User: The target is UPF0147 protein GQ566_00045, from unclassified Methanosarcinales.

Target sequence: MMPMSIKETVEQCNIILDTILNDTSVPRNIRHAADEIKKNLSNENESISFRAATSLNILNKITNDPNMPMHTRTLVWNLASQFEMIAVEE

Starting nanobody: QVQLVESGGGLVQSGDSLRLSCTASGRSISDFAMGWYRQAPGKRRELVADIFTSGVTTYADSVKGRFTISRDNTKDTVYLQMNSLKPEDTAVYYCNAIAIGDSDDYWGKGTQVTVSS

This is the structural model for those sequences.
């Protein structure tokens, strides 16, 4: 398999974030974090690595929330892994 | 601390409109996801509408097309425009706020909306 481009990775992250944001079974603080991450990723005034690092900080605030559904926890781990990869590209 | 105060509730006829307001004090709402919940007698509190800091909104299926949530961060106020009201909309309406990373919500005391047929 060829590795995904940064553009494709960001597109995949946005799909995951939309899934979380629109799932009303997910606690609102977690959906709020997904919303803020989407705003950060769209901020073209910053480098992509900065946007990824900032998004990781937001994810870290919710990572241990005991009310997070298991399927959402899997999505959050996927997001964190992808943002870690992007953040170190610079 | 954040305090939330709802207003605009009342008794109306089926088909009427009402506008609810929720004003926050203590902190700016610019960092908060805001929402409206309602609770009818003998029922669980249910989500009516959310609005996030980006402006993204979500609505319960029962109110889509009739209710509109909006926010004015300069006034620290969130609104719920309720059109085409039905007796089924009768409930106490509560304003809710949550910040990133908090597990606890802030709640208002509620405002009664009663829709007669």
């Amino acid at each position: 398999m060829m590795p995904m481009s940064i553009k494709e990775t960001v597109e995949q992250c946005n799909i995951i974030l939309d899934t979380i944001l629109n799932d009303t079974s997910v606690p609102r603080n977690i959906r709020h974090a997904a919303d803020e991450i989407k705003k950060n990723l769209s901020n073209e005034n910053e480098s992509i690595s900065f946007r990824a690092a900032t998004s990781l900080n937001i994810l870290n605030k919710i990572t241990n929330d005991p009310n997070m559904p298991m399927h959402t926890r899997t999505l959050v781990w996927n997001l964190a892994s992808q943002f870690e990869m992007i953040a170190v590209e610079e | 601390q954040v305090q939330l105060v709802e207003s605009g509730g009342g008794l109306v006829q089926s088909g009427d409109s009402l506008r609810l307001s929720c004003t926050a004090s203590g902190r700016s709402i610019s960092d908060f996801a805001m929402g409206w919940y309602r609770q009818a007698p003998g029922k669980r509190r249910e989500l009516v509408a959310d609005i996030f800091t980006s402006g993204v909104t979500t609505y319960a299926d029962s109110v889509k097309g009739r209710f509109t949530i909006s926010r004015d961060n300069t006034k620290d106020t969130v609104y719920l425009q309720m059109n085409s009201l039905k007796p089924e909309d009768t409930a106490v309406y509560y304003c809710n706020a949550i910040a990133i990373g908090d597990s606890d919500d802030y709640w208002g005391k509620g405002t009664q909306v009663t829709v007669s047929s």

Advisor: All structures and binding changes here are computational predictions, not experimental observations.

User: In the first trial, is binding enhanced by the nanobody mutations Gly35Pro + Phe52Gln + Thr53Asp, numbered sequentially along the chain?

Advisor: No, predicted binding is diminished, so the starting sequence remains the working design. In CDR2, Phe52 rests against target Leu21, Arg31, His32 and Asp35, and Thr53 hydrogen-bonds to Asp35 and Glu36. The variant has no reliable pose. Losing the ring, placing an acid near acids or stiffening CDR1 with proline could each be responsible.

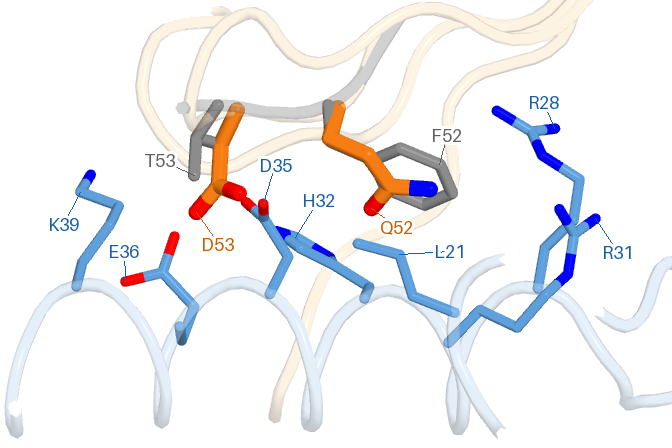
Phe52Gln and Thr53Asp overlaid on the earlier pose near target Leu21, His32, Asp35 and Glu36, with old side chains gray, new ones orange and target residues blue. Throughout, dashed lines are the polar contacts of just the one model drawn; the discussion ignores those that don't recur across predictions.

User: Were the binder to carry Phe52Trp alone, how would it fare?

Advisor: Likely worse than the working design, which stands. The variant cannot be placed with confidence, so contacts offer no explanation. The larger ring may not fit with these neighbors.

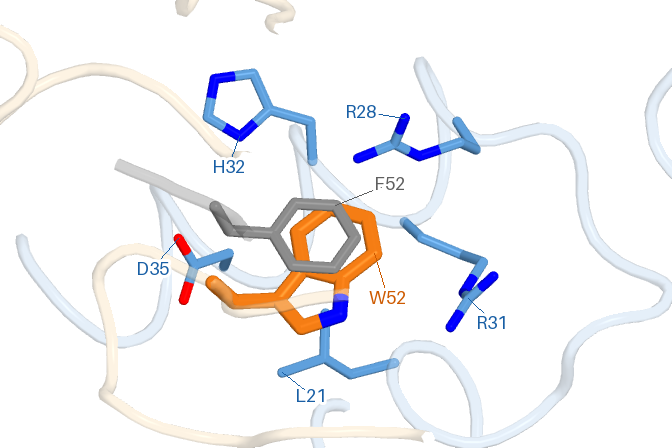
Phe52Trp with target Leu21, Arg28, Arg31, His32 and Asp35.

User: Could Asp31Glu + Phe32Tyr + Asp102Lys give a tighter hold?

Advisor: No, the predicted hold stays similar, and the mutations are not kept. Both CDR1 positions only graze target His32, before and after. In CDR3, position 102 loses its backbone hydrogen bond to target Asn29, perhaps offset by a new one from binder Ile100 to His32.

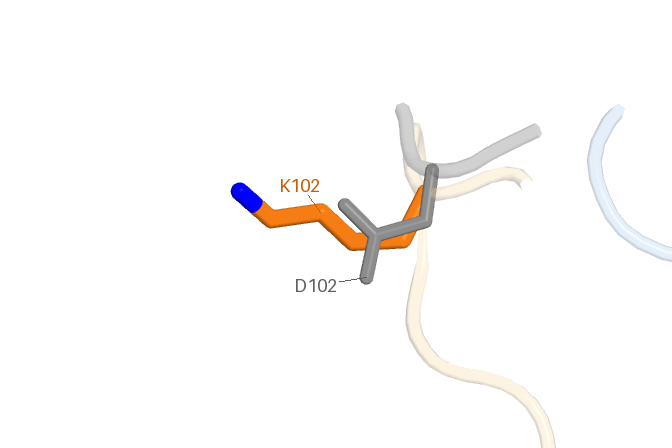
Asp102Lys, with no target residue near enough to draw.

User: Does Thr53Arg + Ile98Glu weaken binding?

Advisor: No, it strengthens predicted binding, and this becomes the working design. Arg53 trades threonine's hydrogen bonds for a salt bridge with target Glu36, though it lies near the like-charged Lys39. In CDR3, Glu98 forms a salt bridge with target Arg28, which isoleucine could only lean on. Charge matching probably helps, but neither mutation can be credited separately.

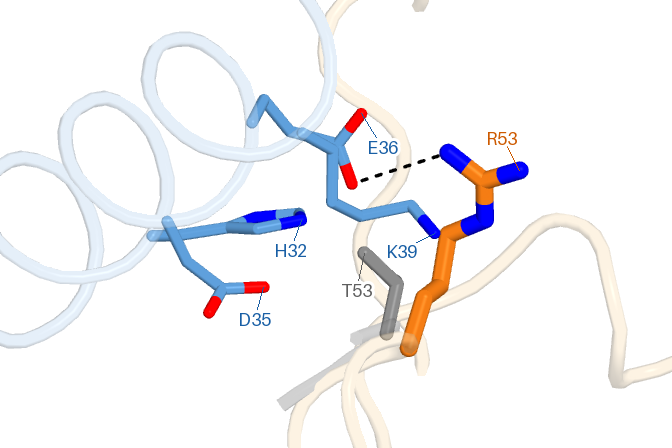
Thr53Arg with target His32, Asp35, Glu36 and Lys39.

User: Is binding enhanced by Ala33Val + Phe52Trp + Thr58Ala?

Advisor: Yes, it is predicted to be enhanced, and all three join the working design. Trp52 covers the same target residues as phenylalanine, offering a broader ring to Leu21 and the stems of Arg28 and Arg31. In CDR1, Val33 gives up alanine's backbone hydrogen bond to Arg28. In CDR2, Ala58 touches target Asn22, whereas threonine bonded to Arg31. Binder Arg53 also switches its salt bridge to Asp35. Since Phe52Trp alone fares worse on the starting sequence, its value seems to depend on its neighbors.

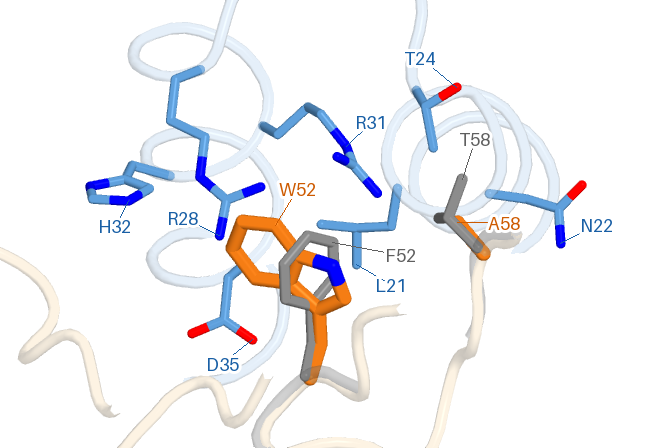
Phe52Trp and Thr58Ala, with the old binder overlaid on the new pose, near target Leu21, Asn22, Arg28 and Arg31.

User: How would the binder fare with Ser103Tyr?

Advisor: Likely better, and the mutation is carried forward. This CDR3 serine has no lasting target contact, while tyrosine reaches target Asn29 and His32, and binder Gly101 gains a backbone hydrogen bond to His32. The ring plausibly adds contact surface and steadies the loop, outweighing a lost bond from binder Thr57 to Asn22.

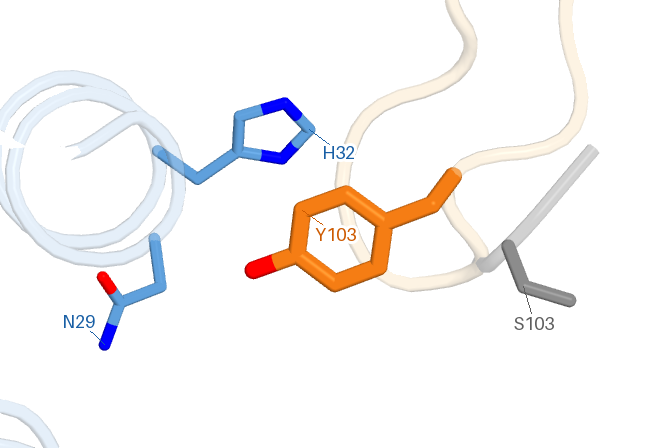
Ser103Tyr with target Asn29 and His32.

User: Could Ser54Thr + Ala99Arg + Ile100Ala tighten the hold?

Advisor: No, the predicted hold is looser, so the working design stays. In CDR2, Thr54 adds target Lys39 to serine's contact with Lys38. In CDR3, position 99 only brushes His32 either way, while Ala100 loses isoleucine's contacts with Asp35 and Glu36. Binder Gly101 also loses its bond to His32.

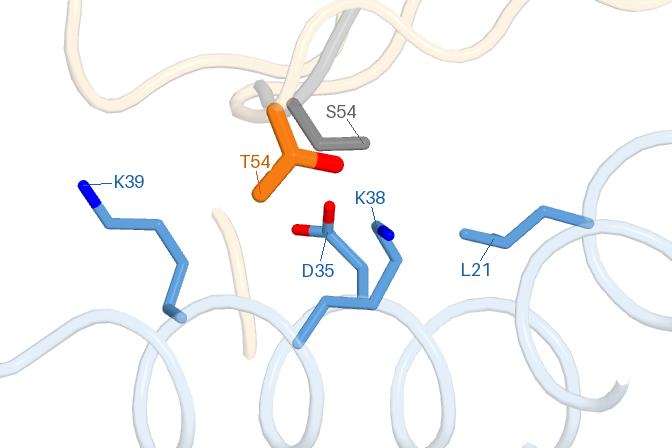
Ser54Thr with target Leu21, Asp35, Lys38 and Lys39.

User: Does Ile29Val + Ser54Thr + Ile100Ala weaken binding?

Advisor: Yes, in the prediction it does, and it is set aside. Position 29 in CDR1 stays off the target. Thr54 gains hydrogen bonds to target Asp35, but Ala100 again withdraws from Asp35 and Glu36, and binder Val56 shifts from Asn22 to Lys38.

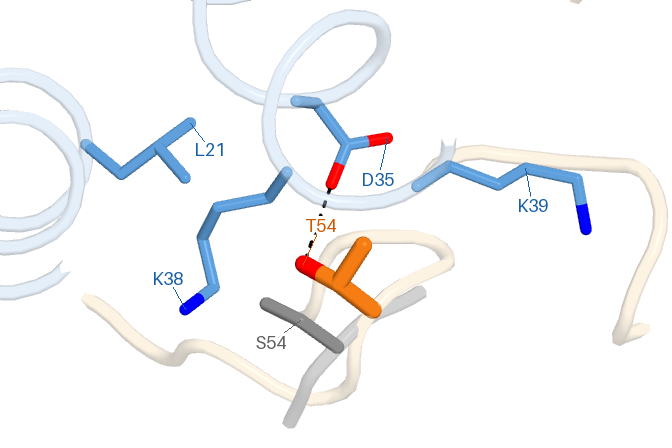
Ser54Thr near target Asp35, Lys38 and Lys39.

User: Is binding enhanced by Ser54Thr alone?

Advisor: No, computed binding is diminished, so serine stays. Threonine touches target Lys39 as well as Lys38, but binder Val56 loses Asn22. The extra methyl group may nudge CDR2 out of its preferred position, which could contribute to both preceding losses.

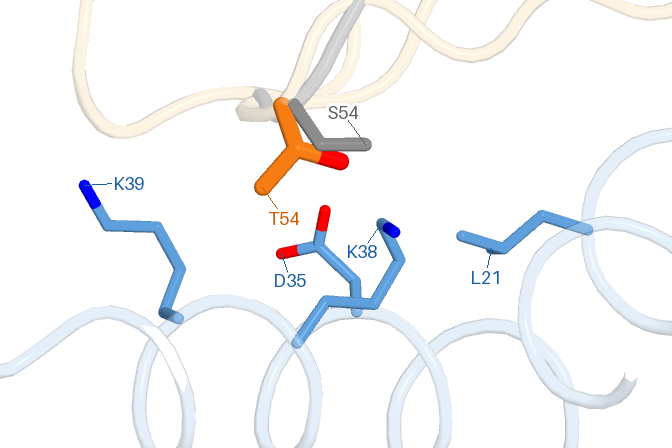
Ser54Thr beside target Lys38 and Lys39.

User: How would Phe32Leu + Ser54Thr fare?

Advisor: Likely far worse than the working design, which is retained. Thr54 touches target Lys38 as serine does, and binder position 32 has no stable target contact with either side chain. The contacts do not explain so large a drop.

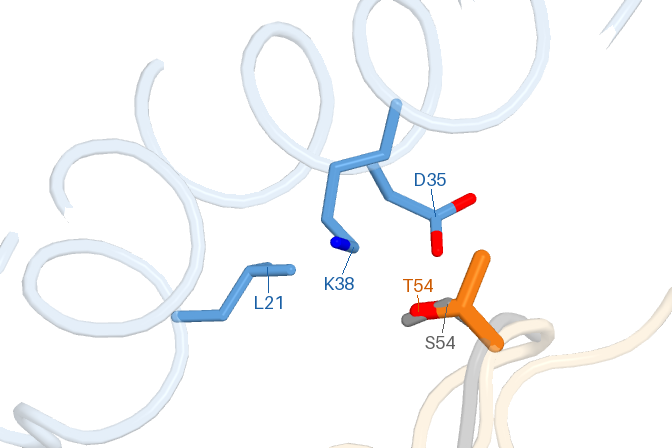
Ser54Thr with target Leu21, Asp35 and Lys38.

User: Could Ser54Thr + Ile100Ala give a tighter hold?

Advisor: No, the predicted hold is much looser, and the pair is dropped. Thr54 hydrogen-bonds to target Asp35, but the binder loses its Ile100 packing, the Val56 contact with Asn22 and the Gly101 bond to His32. New hydrogen bonds need not mean a better interface.

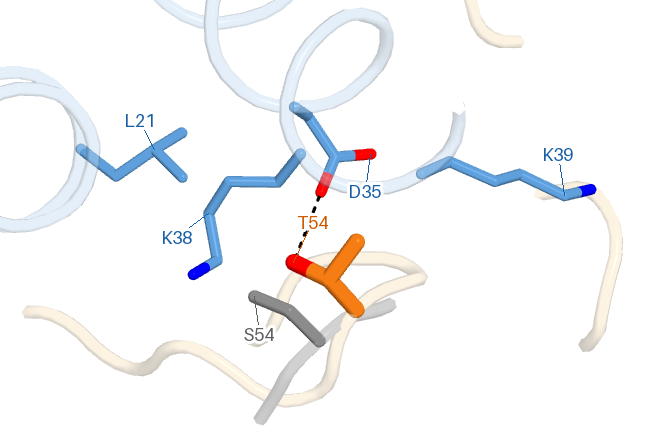
Ser54Thr facing target Asp35, Lys38 and Lys39.

User: Does Ser28Ala + Ser54Thr weaken binding?

Advisor: Yes, predicted binding falls sharply, so the working design stands. Binder position 28 in CDR1 makes no steady target contact before or after. The contact changes match those of Ser54Thr alone, leaving the extra loss unexplained.

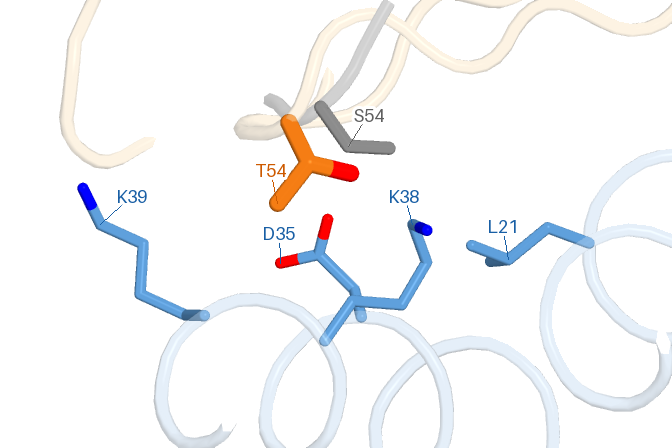
Ser54Thr alongside target Leu21, Asp35, Lys38 and Lys39.

User: Is binding enhanced by Phe32Leu + Ser54Thr + Ile100Ala?

Advisor: No, it is predicted to be diminished, and none is kept. Leu32 stays off the target, Thr54 bonds to target Asp35, and Ala100 gives up Asp35 and Glu36. The loss is milder than for either pair containing Thr54, so these effects do not simply add up.

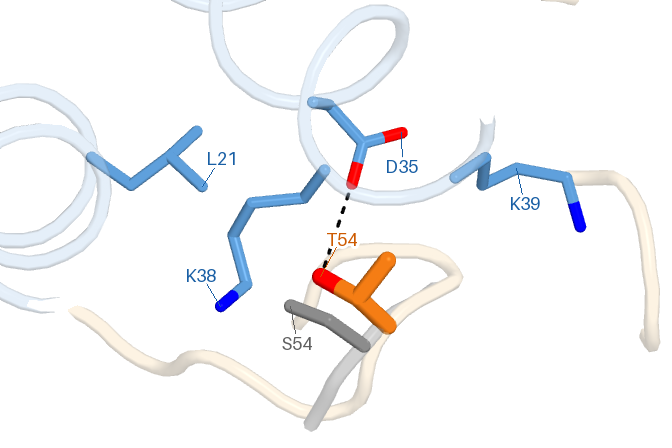
Ser54Thr close to target Asp35, Lys38 and Lys39.

User: Were the binder to carry only Ile100Ala, how would it fare?

Advisor: Likely on par with the working design, which keeps isoleucine. The packing against target Asp35 and Glu36 goes, as does the Gly101 bond to His32, but binder Ser54 gains hydrogen bonds to Asp35, possibly compensating. This points to Ser54Thr as the recurring liability in the combinations.

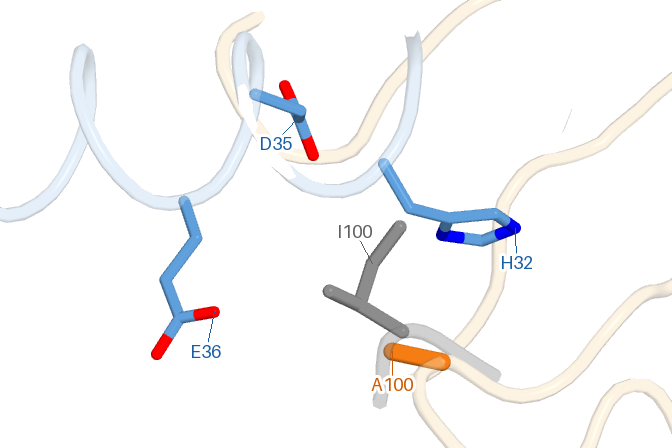
Ile100Ala with target His32, Asp35 and Glu36.

User: Could Tyr59His + Tyr103Leu tighten the hold?

Advisor: No, a looser hold is expected, and both tyrosines stay. Position 59 in CDR2 only skims target Thr24 either way. Leu103 loses the ring's contacts with Asn29 and His32, and the Gly101 bond disappears, suggesting that a hydrophobic side chain alone cannot replace tyrosine.

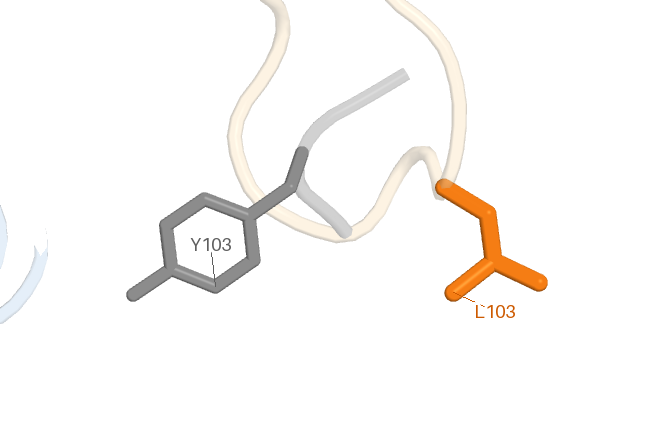
Tyr103Leu, with the old binder overlaid on the new pose and no target residue close enough to draw.

User: Does Asp50Glu + Ser54Gly + Tyr103Met weaken binding?

Advisor: Yes, the modelled binding is weaker, so the working design is unchanged. In CDR2, Glu50 preserves aspartate's salt bridges with target Arg28 and Arg31, while Gly54 loses Lys38. Met103, like leucine, finds no lasting contact. These lost contacts are plausible causes, though neither is isolated.

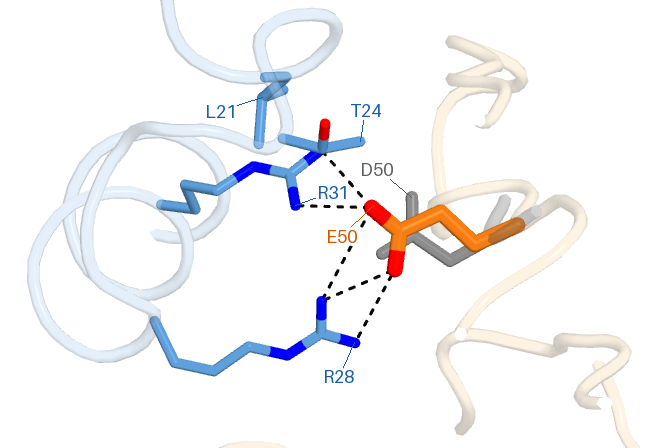
Asp50Glu with target Leu21, Thr24, Arg28 and Arg31.

User: Is binding enhanced by Val33Gly + Trp52Tyr?

Advisor: No, predicted binding is greatly diminished, and the variant is discarded. Val33 only grazes target Arg28, but Trp52 spans the patch from Leu21 to Asp35. With no reliable pose, the cause is uncertain: tyrosine may fit that patch poorly, or glycine may loosen CDR1.

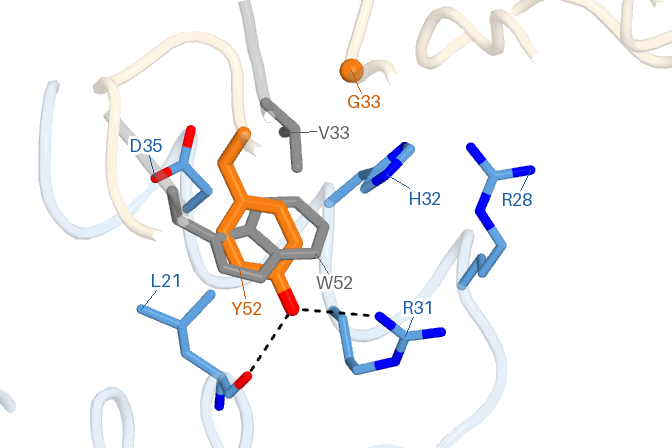
Trp52Tyr and Val33Gly with target Leu21, Arg28, Arg31, His32 and Asp35.

User: How would Val56Ile + Thr57Met fare?

Advisor: Likely worse than the working design, which stays. In CDR2, Ile56 keeps valine's contacts with target Asp18, Leu21 and Asn22, and Met57 gains a backbone hydrogen bond to Asn22. However, binder Arg53 loses its backbone bond to Asp35, so the added bulk may shift the loop.

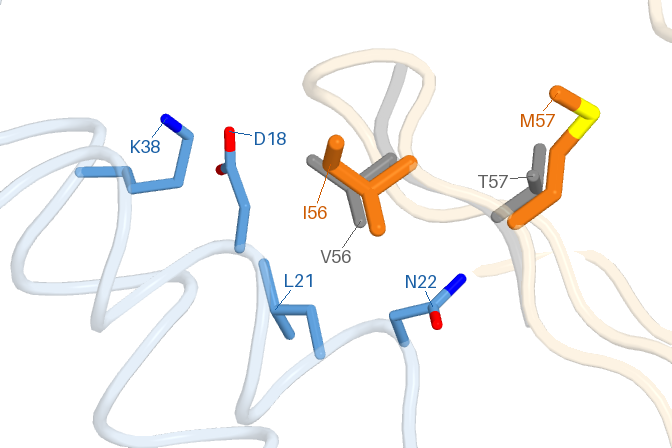
Val56Ile and Thr57Met with target Asp18, Leu21, Asn22 and Lys38.

User: Which design is best overall, and what does this target want?

Advisor: The best carries Ala33Val + Phe52Trp + Thr53Arg + Thr58Ala + Ile98Glu + Ser103Tyr. It is predicted to bind far better than the start, with moderate confidence in its interface.

Final sequence: QVQLVESGGGLVQSGDSLRLSCTASGRSISDFVMGWYRQAPGKRRELVADIWRSGVTAYADSVKGRFTISRDNTKDTVYLQMNSLKPEDTAVYYCNAEAIGDYDDYWGKGTQVTVSS

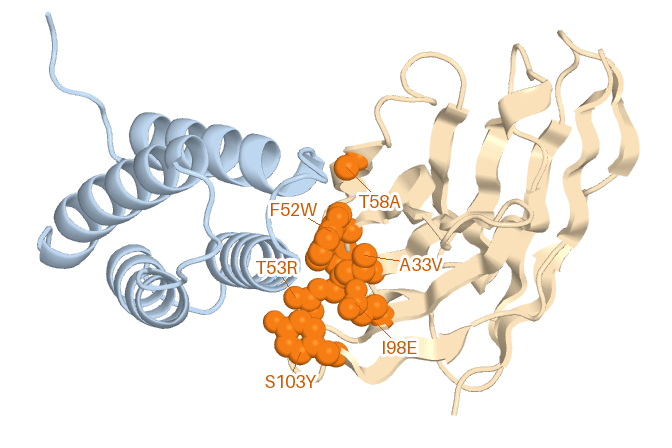
The final complex, with the target pale blue, the binder pale orange and side chains that differ from the start as orange spheres.

The predictions favor matching the charges on a largely helical target surface through CDR2 and CDR3. Binder Asp50 pairs with target Arg28 and Arg31, Glu98 with Arg28, and Arg53 with Asp35. They also favor two aromatic side chains: Trp52, in the company of Val33 and Ala58, across Leu21, Arg28, Arg31, His32 and Asp35, and Tyr103 against Asn29 and His32. Compact Ser54 and Val56 suit the edges, while position 100 tolerates isoleucine or alanine.

The clearest thing to avoid is threonine at 54. The predictions also disfavor leucine or methionine at 103, glutamine or tyrosine at 52, and extra bulk at 56 and 57, although those appear only alongside other mutations.